Side-chain replacements in a minibinder against the zinc uptake regulator

The starting design is a 63-residue minibinder that rests two helices and a loop against the zinc uptake regulator, a Fur family transcriptional regulator. All structures and outcomes here are computed, with each effect judged from the predicted interface and nothing measured in a laboratory.

Target sequence: MSNACAHAHNHDHAPTPDARAARLEAAQTLCVDSGERMTSSRLRTYELILEANGPIKAYDVIDRFHPEGAAKPPTVYRALSFLEQMGLIHRIESLNAFVACDTHDHKHTAGFLLCECCGQSEEIAIPNVADVETRAAKTGFRVNHITLEARGLCQACQTDH

Starting design: SALDGLTPDELASVFWKDFQRRTEAAIKKYGLNDEQAEAAGVEIFKALLKKYPKLPKKYRKLQ

Co-folded model of the target and the binder:
């Protein structure tokens, strides 16, 4: 997805190095506690997502994977699948892009505010999903995952000119 | 087919979900360790490139 906003605002939404190191350590602990391994490919994939200024696409993770070159796509795709299953990242469906999970407590339900101008995303809690689950159950549909995506303009992009 | 109306990014999303489903199924069915799963992922990726011939080149690179 391209952003056609003519007025740039501060795009530095990446965590500080200290905040990234803390999140990497927490992710390793989560894997150990779950009986899983944070392999080097999984860790590198997560690191690139944490470093990104906004949602990042799989092909950008692939291209930036090594200092000297790209990863093989299946390696990154498998790492993305693992990280999503662990609740460490979310996929933003409309963008086909990934963000790190802000809270870790919302593995099955995630909402996103997506700025159509700058491409910024913000994770929000979605407390009102019971109606969807109730309606799905009436038809015998098993709900495994719910996401909500709201598209609009962030505060900075509303003040054009 | 159902794929003909998709944008390149939508097609990539369908490809990615198909890849996830197939690799997870193979790992579970055969009890693959990490090295075996990596190899299976490469073979599944190659097979899916044939299923999705319109997938843009930036998503198709293996080497």
């Amino acid at each position: 997805m391209s952003n056609a906003c003519a007025h740039a605002h501060n795009h530095d939404h990446a965590p500080t190095p200290d905040a990234r190191a803390a999140r990497l350590e927490a992710a390793q602990t989560l894997c150990v506690d779950s009986g899983e391994r944070m392999t080097s490919s999984r860790l590198r994939t997560y690191e690139l997502i944490l470093e990104a200024n906004g949602p990042i696409k799989a092909y950008d993770v692939i291209d930036r994977f090594h200092p000297e070159g790209a990863a093989k796509p299946p390696t990154v795709y498998r790492a993305l699948s693992f990280l999503e299953q662990m609740g460490l990242i979310h996929r933003i469906e409309s963008l086909n892009a990934f963000v790190a999970c802000d809270t870790h407590d919302h593995k099955h339900t995630a909402g996103f505010l997506l700025c159509e101008c700058c491409g910024q995303s913000e994770e929000i809690a979605i407390p009102n999903v019971a109606d969807v689950e109730t309606r799905a159950a009436k038809t015998g549909f098993r709900v495994n995952h719910i996401t909500l995506e709201a598209r609009g303009l962030c505060q900075a992009c509303q003040t054009d000119h | 087919s159902a794929l003909d109306g998709l944008t390149p990014d939508e097609l990539a999303s369908v490809f990615w979900k198909d890849f996830q489903r197939r690799t997870e199924a193979a790992i579970k069915k055969y009890g693959l360790n990490d090295e075996q799963a990596e190899a299976a992922g490469v073979e599944i990726f190659k097979a899916l490139l044939k299923k999705y011939p319109k997938l843009p080149k930036k998503y198709r690179k293996l080497q």

On binder helix 1, Phe15, Trp16 and Phe19 gather around target Tyr77, flanked by polar contacts from Asp9, Ser13, Lys17, Gln20 and Glu24. Helix 2 sets Phe45 against target Pro73, Pro74 and Tyr77 and pairs Glu38 with target Arg78. The binder's C-terminal loop lies against target Tyr59. This design is the first baseline, the running best on which each variant is built and against which it is compared.

(1) G41I+Y59L replaces a helix 2 glycine that grazes target Pro74 and Arg78, and a loop tyrosine that rests on target Tyr59. The result is a predicted loss, and the variant cannot be placed reliably. Crowding at position 41 or removal of the aromatic ring could be responsible.

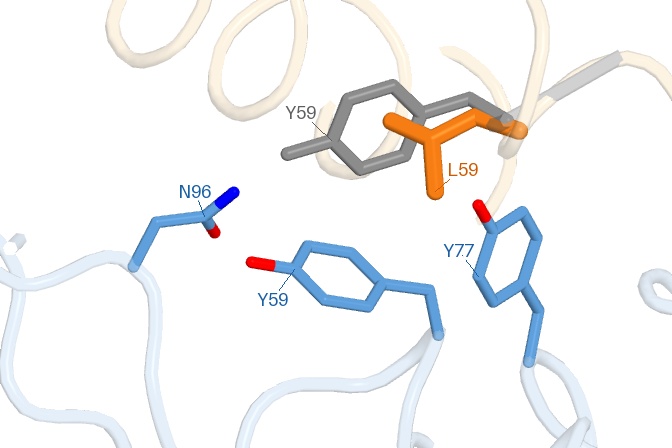
Y59L overlaid on the baseline pose, with the old side chain gray, the new one orange, and target Tyr59, Tyr77 and Asn96 blue. Here and below, any dashes link polar atoms that lie close in one sampled model; some don't hold up in repeat predictions, and the text doesn't count them.

(2) F15R+D34A changes the phenylalanine lying against target Tyr77 and the helix 2 aspartate paired with target Arg37. A predicted loss follows, with no dependable pose. The variant gives up both a packing ring and an acidic group, and their costs cannot be separated.

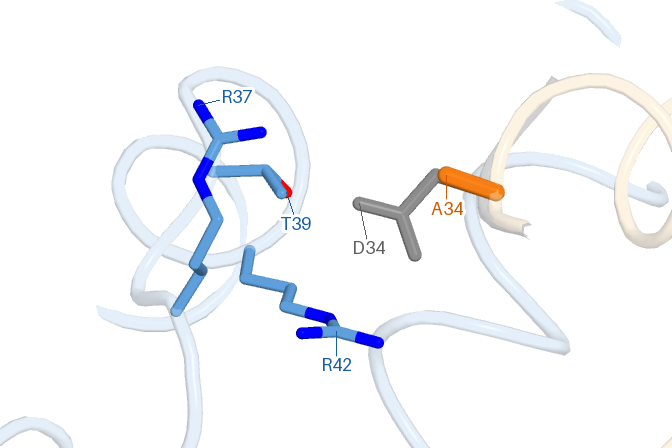
D34A overlaid on the baseline pose, near target Arg37, Thr39 and Arg42.

(3) A37Q+V42I enlarges two helix 2 residues that brush target Arg78 and Pro74, respectively. The prediction is essentially unchanged, and the baseline stays. Gln37 remains marginal and Ile42 finds no steady partner, while binder Glu24 loses its hydrogen bond to target Ser81. Neither side chain appears to add useful contact.

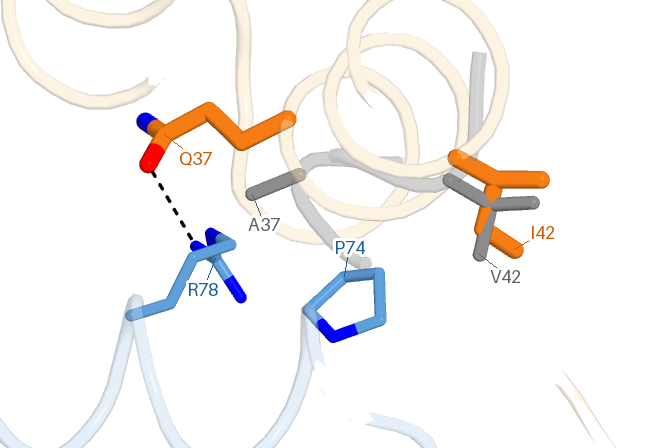
A37Q+V42I beside target Pro74 and Arg78.

(4) K17R+Q20D alters helix 1, where Lys17 forms a salt bridge with target Glu93, close to the like-charged Arg91, and Gln20 hydrogen-bonds to target Ser81. The pair gives a predicted gain and becomes the baseline. Arg17 bridges both target Glu84 and Glu93 and lies against target Arg91 and His145, whereas Asp20 scarcely reaches Ser81. Binder Asp9 and Ala12 also gain packing. Arginine's broad guanidinium group plausibly suits the two acids, although neither replacement is tested alone.

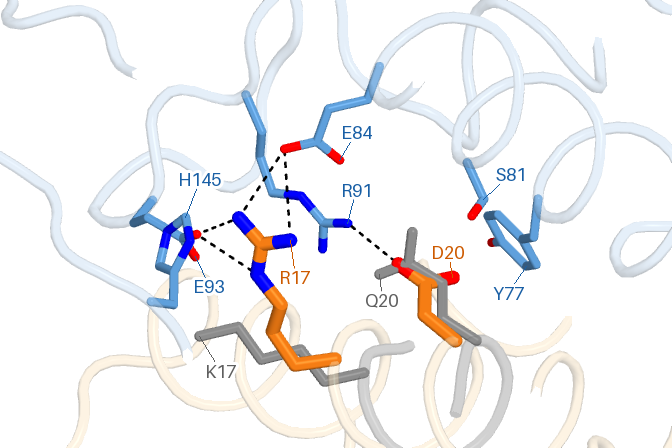
K17R+Q20D with target Ser81, Glu84, Arg91, Glu93 and His145.

(5) D9W+R60L replaces the aspartate that pairs with target Lys57 and touches Leu95, along with a loop arginine that skims target Pro73. The predicted loss is large, and the binder's position becomes uncertain. Trading a salt bridge for a bulky indole is the likelier cause, given how little Arg60 touches.

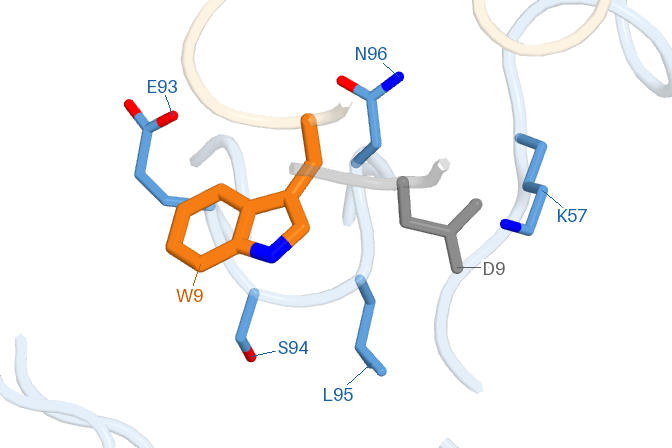
D9W near target Lys57, Leu95 and Asn96.

(6) S13L+R17L puts leucines in place of Ser13, which hydrogen-bonds to the backbone of target Glu93, and Arg17, which spans target Glu84 and Glu93. This brings a predicted loss, without a trustworthy pose. Leucine offers neither hydrogen bonds nor charge, so it probably matches this polar patch poorly.

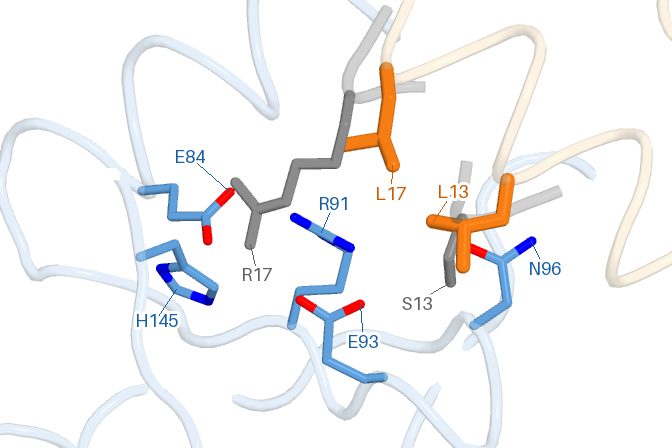
S13L+R17L with target Glu84, Arg91, Glu93 and Asn96.

(7) W16Y exchanges the helix 1 tryptophan that sits against target Tyr77 and Arg91. On this baseline it produces a predicted loss. No reliable pose emerges to explain why, though in these surroundings the smaller ring may fail to recover the indole's packing.

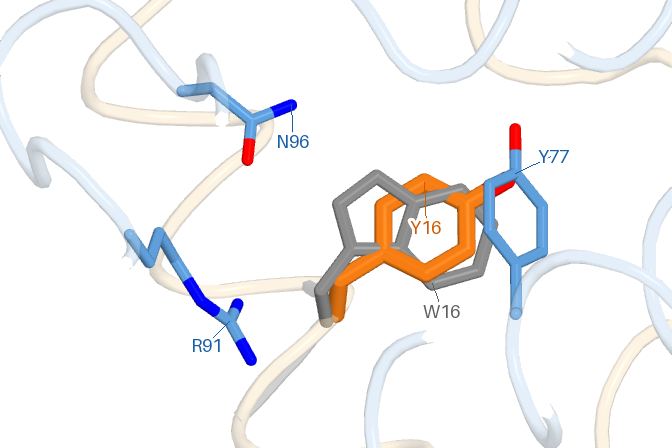
W16Y overlaid on the baseline pose, with target Tyr77, Arg91 and Asn96.

(8) F45Y adds a hydroxyl to the helix 2 ring that covers target Pro73, Pro74 and Tyr77. A predicted gain results, and Tyr45 is carried forward. The ring still lies on both prolines, which generally make good partners for aromatic side chains. No new hydrogen bond appears, so the contacts do not explain the gain.

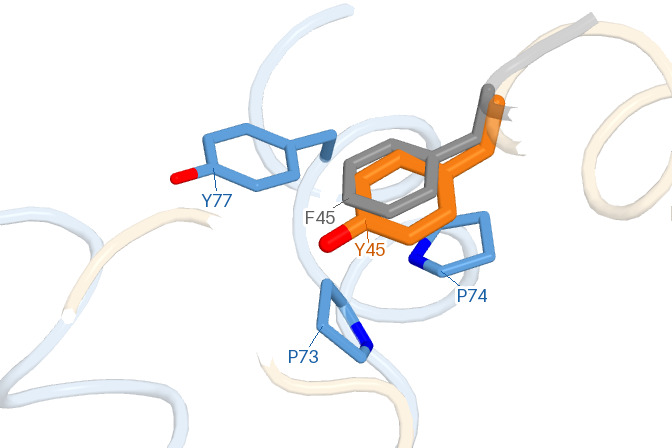
F45Y against target Pro73, Pro74 and Tyr77.

(9) S13Y enlarges the serine that nestles against target Glu93 and bonds to its backbone. The variant shows a large predicted loss. Tyr13 still hydrogen-bonds to Glu93, but binder Arg17 loses its bridge to target Glu84, and binder Asp9 and Ala12 part from target Leu95 and Asn96. The ring probably keeps this stretch of helix 1 from seating closely.

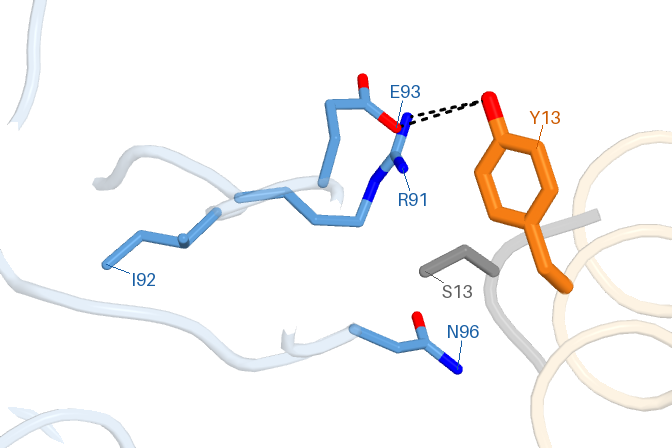
S13Y beside target Arg91, Glu93 and Asn96.

(10) R17A+K58S shortens the arginine between target Glu84 and Glu93 and the loop lysine lying along target Tyr59. A large predicted loss ensues, leaving no clear binding mode. Removing the arginine's salt bridges is a likely cause, and reduced loop packing may add to it.

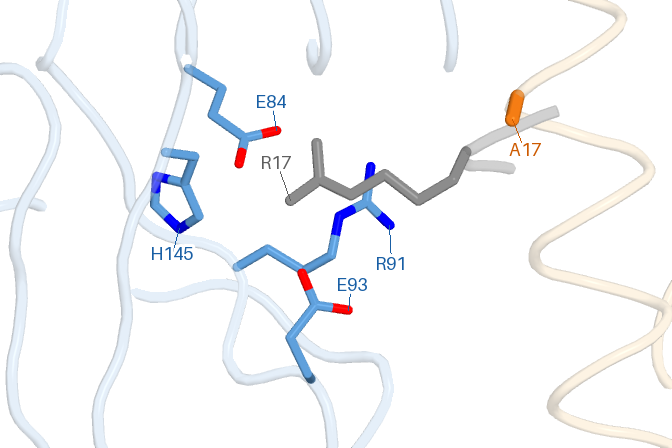
R17A with target Glu84, Arg91, Glu93 and His145.

(11) R17N changes only that arginine, which also leans on target Arg91 and His145. The outcome is a predicted loss. Asn17 hydrogen-bonds to Arg91 but engages neither target glutamate, and binder Asp20 loses a salt bridge it makes with Arg91 in the baseline. This single replacement suggests that position 17 benefits from length and positive charge.

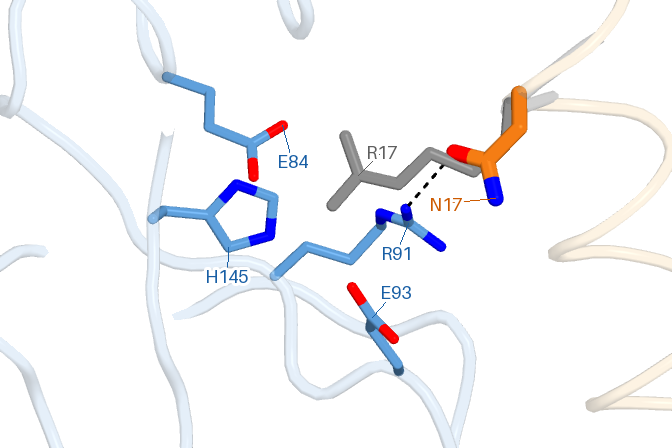
R17N among target Glu84, Arg91, Glu93 and His145.

(12) W16S+E38K replaces the tryptophan that contacts and hydrogen-bonds to target Tyr77, and the glutamate that engages target Thr75 and Arg78. Together they cause a large predicted loss, and the pose is unresolved. Serine presumably leaves a gap, while lysine would bring a positive charge toward Arg78; either could be damaging.

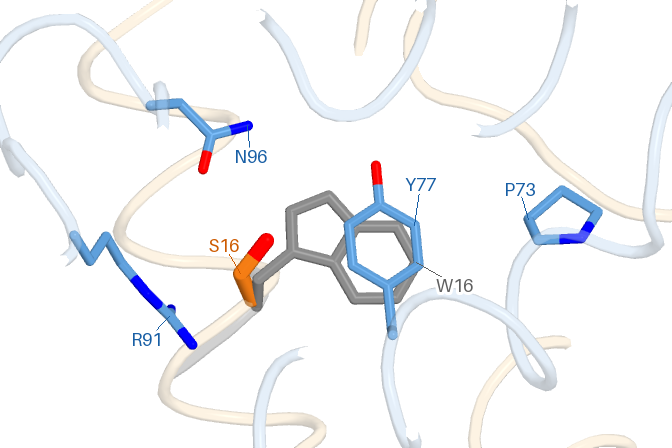
W16S overlaid on the baseline pose, with target Pro73, Tyr77 and Arg91.

(13) D9Y+K61T exchanges two charged residues, Asp9 opposite target Lys57 and the loop's Lys61 opposite target Asp63. The prediction is a large loss, with no credible placement. Neither new side chain can form a salt bridge, which suggests that at least one of these outlying charge pairs matters.

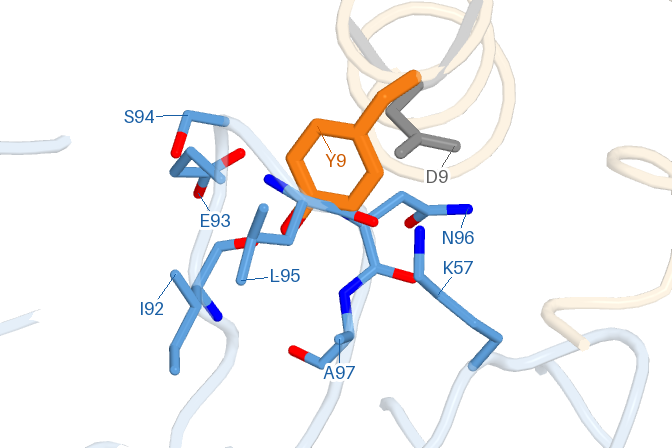
D9Y overlaid on the baseline pose, near target Lys57, Leu95 and Asn96.

(14) A12G+W16Y removes the methyl group touching target Asn96 and, one helical turn away, replaces the tryptophan on target Tyr77. The combination yields a predicted gain and becomes the baseline. Tyr16 settles among target Tyr77, Leu80, Arg91 and Phe98, hydrogen-bonding to target Glu84 and the backbone of Ser81, while Gly12 only brushes Asn96. Since W16Y alone gives a predicted loss in variant 7, glycine may make room for tyrosine to seat more deeply. The baseline has also acquired Tyr45 since then, so the credit cannot go to glycine with certainty.

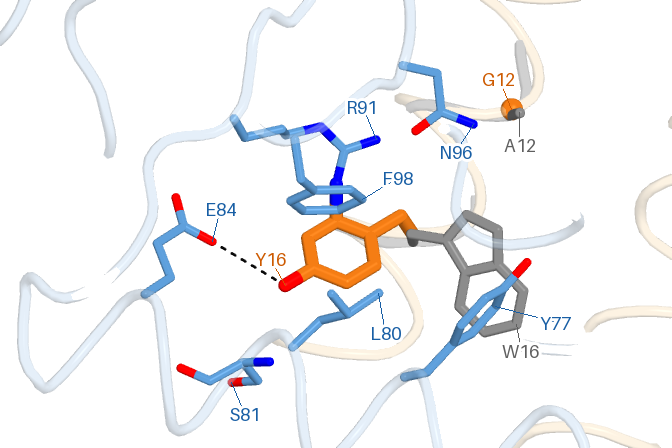
A12G+W16Y with target Tyr77, Leu80, Ser81, Glu84, Arg91, Asn96 and Phe98.

(15) D20Q+V42M restores glutamine where Asp20 now hydrogen-bonds to target Ser81, and replaces the valine at the edge of target Pro74. This is a predicted gain, and both replacements are kept. Gln20 packs against Ser81 as well as bonding to it, and binder Glu24 regains its own bond to that serine. Met42 reaches target Lys72 and Pro74, perhaps because its flexible chain extends farther than the branched isoleucine of variant 3. Either replacement, or both, may supply the gain.

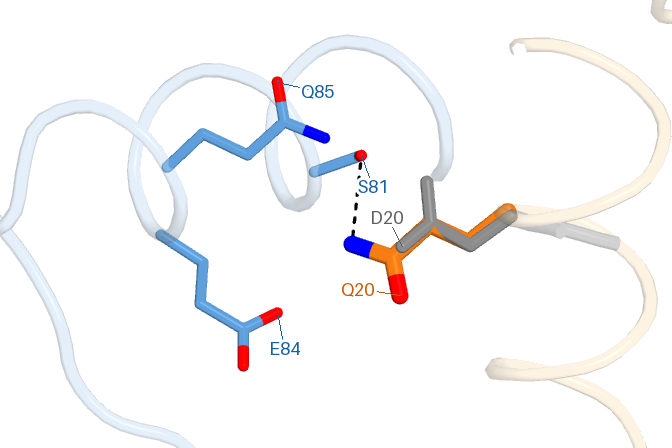
D20Q beside target Ser81, Glu84 and Gln85.

(16) K58M removes the charge from the loop residue resting on target Tyr59. There is no appreciable predicted change, and the baseline retains lysine. Met58 covers the same ring, suggesting that this contact relies on a long side chain more than on its charge.

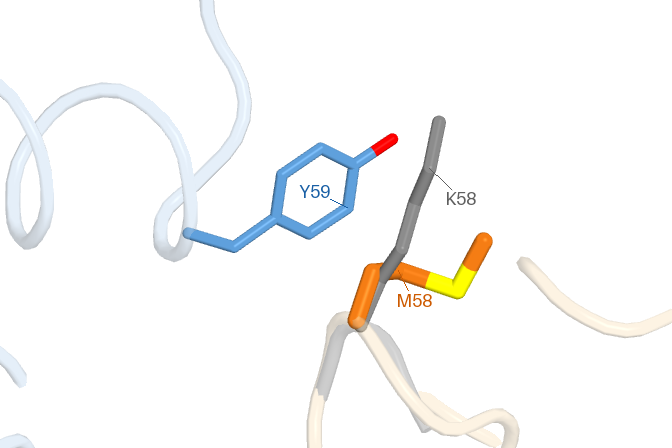
K58M against target Tyr59.

(17) L62Q puts an amide in place of a loop leucine that only skirts target Pro73. The variant comes out about level with the baseline and is not adopted. Gln62 is equally peripheral, which probably explains the tolerance.

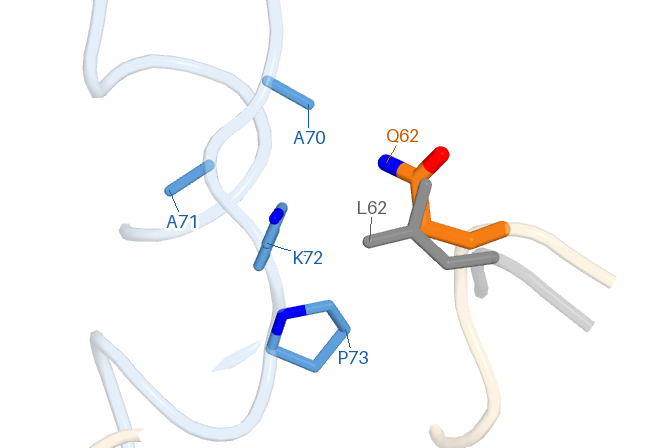
L62Q near target Ala70, Ala71, Lys72 and Pro73.

(18) F15D+F19R replaces two helix 1 rings, Phe15 on target Tyr77 and Phe19 across target Pro74, Tyr77 and Arg78. The variant suffers a large predicted loss and has no well-defined pose. Charged groups are probably costly to bury on this surface, and Arg19 could also be repelled by target Arg78.

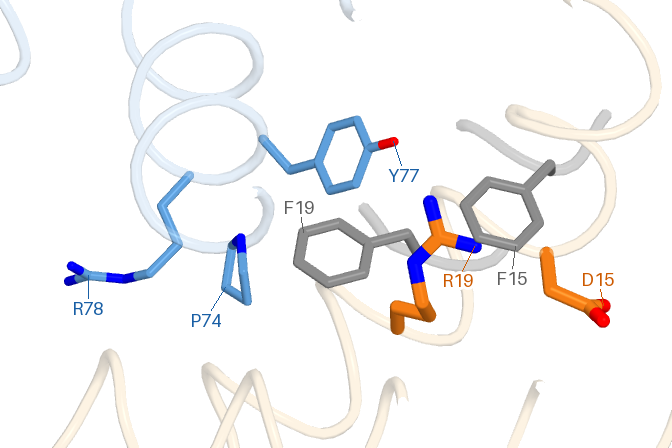
F15D+F19R with target Pro74, Tyr77 and Arg78.

(19) R17S+F19I changes the arginine bridging target Glu84 and Glu93 and the phenylalanine spanning target Pro74, Tyr77 and Arg78. A predicted loss is the result. Ser17 hydrogen-bonds to target Arg91, and Ile19 reaches only Tyr77. Binder Tyr16 loses its hydrogen bonds, although binder Gly12 and Gln20 form new ones. The smaller side chains seem to let helix 1 shift into a less favorable fit, with their separate shares unknown.

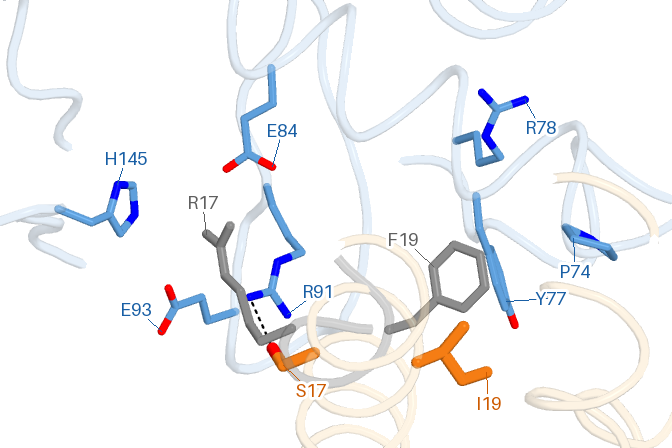
R17S+F19I with target Pro74, Tyr77, Arg78, Glu84, Arg91 and Glu93.

The best design overall is variant 15, a large predicted gain over the start with a confidently modelled interface. It carries A12G+W16Y+K17R+V42M+F45Y, position 20 having returned to glutamine.

Final design: SALDGLTPDELGSVFYRDFQRRTEAAIKKYGLNDEQAEAAGMEIYKALLKKYPKLPKKYRKLQ

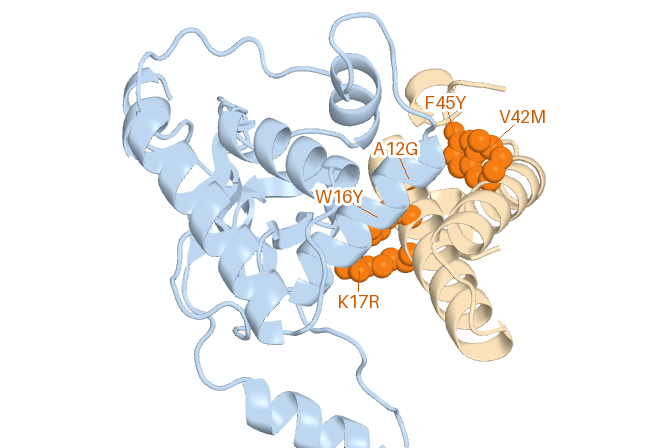
The final complex, with the target pale blue, the binder pale orange and side chains that differ from the start as orange spheres.

For this target, the predictions favor an aromatic center bordered by matched polar groups. Binder Phe15, Phe19 and Tyr45 cover the target helix bearing Pro73, Pro74 and Tyr77, and a long, flexible Met42 extends that packing to target Lys72. Position 16 favors an aromatic ring, with tyrosine preferred to tryptophan only in the design that also has Gly12 and Tyr45.

Around this center, the favored binder has a small polar residue at 13 and arginine at 17, which reaches target Glu84 and Glu93. Its Gln20 and Glu24 hydrogen-bond to target Ser81. Its Asp9, Glu38 and Lys61 complement target Lys57, Arg78 and Asp63, respectively, although none of these pairs is tested alone. Binder positions 37, 58 and 62 tolerate the replacements tried. The predictions argue most directly against bulk at 13 and a shorter, neutral residue at 17. Paired replacements also caution against charges at 15 and 19, large rings at 9, a small residue at 16 and charge reversal at 38.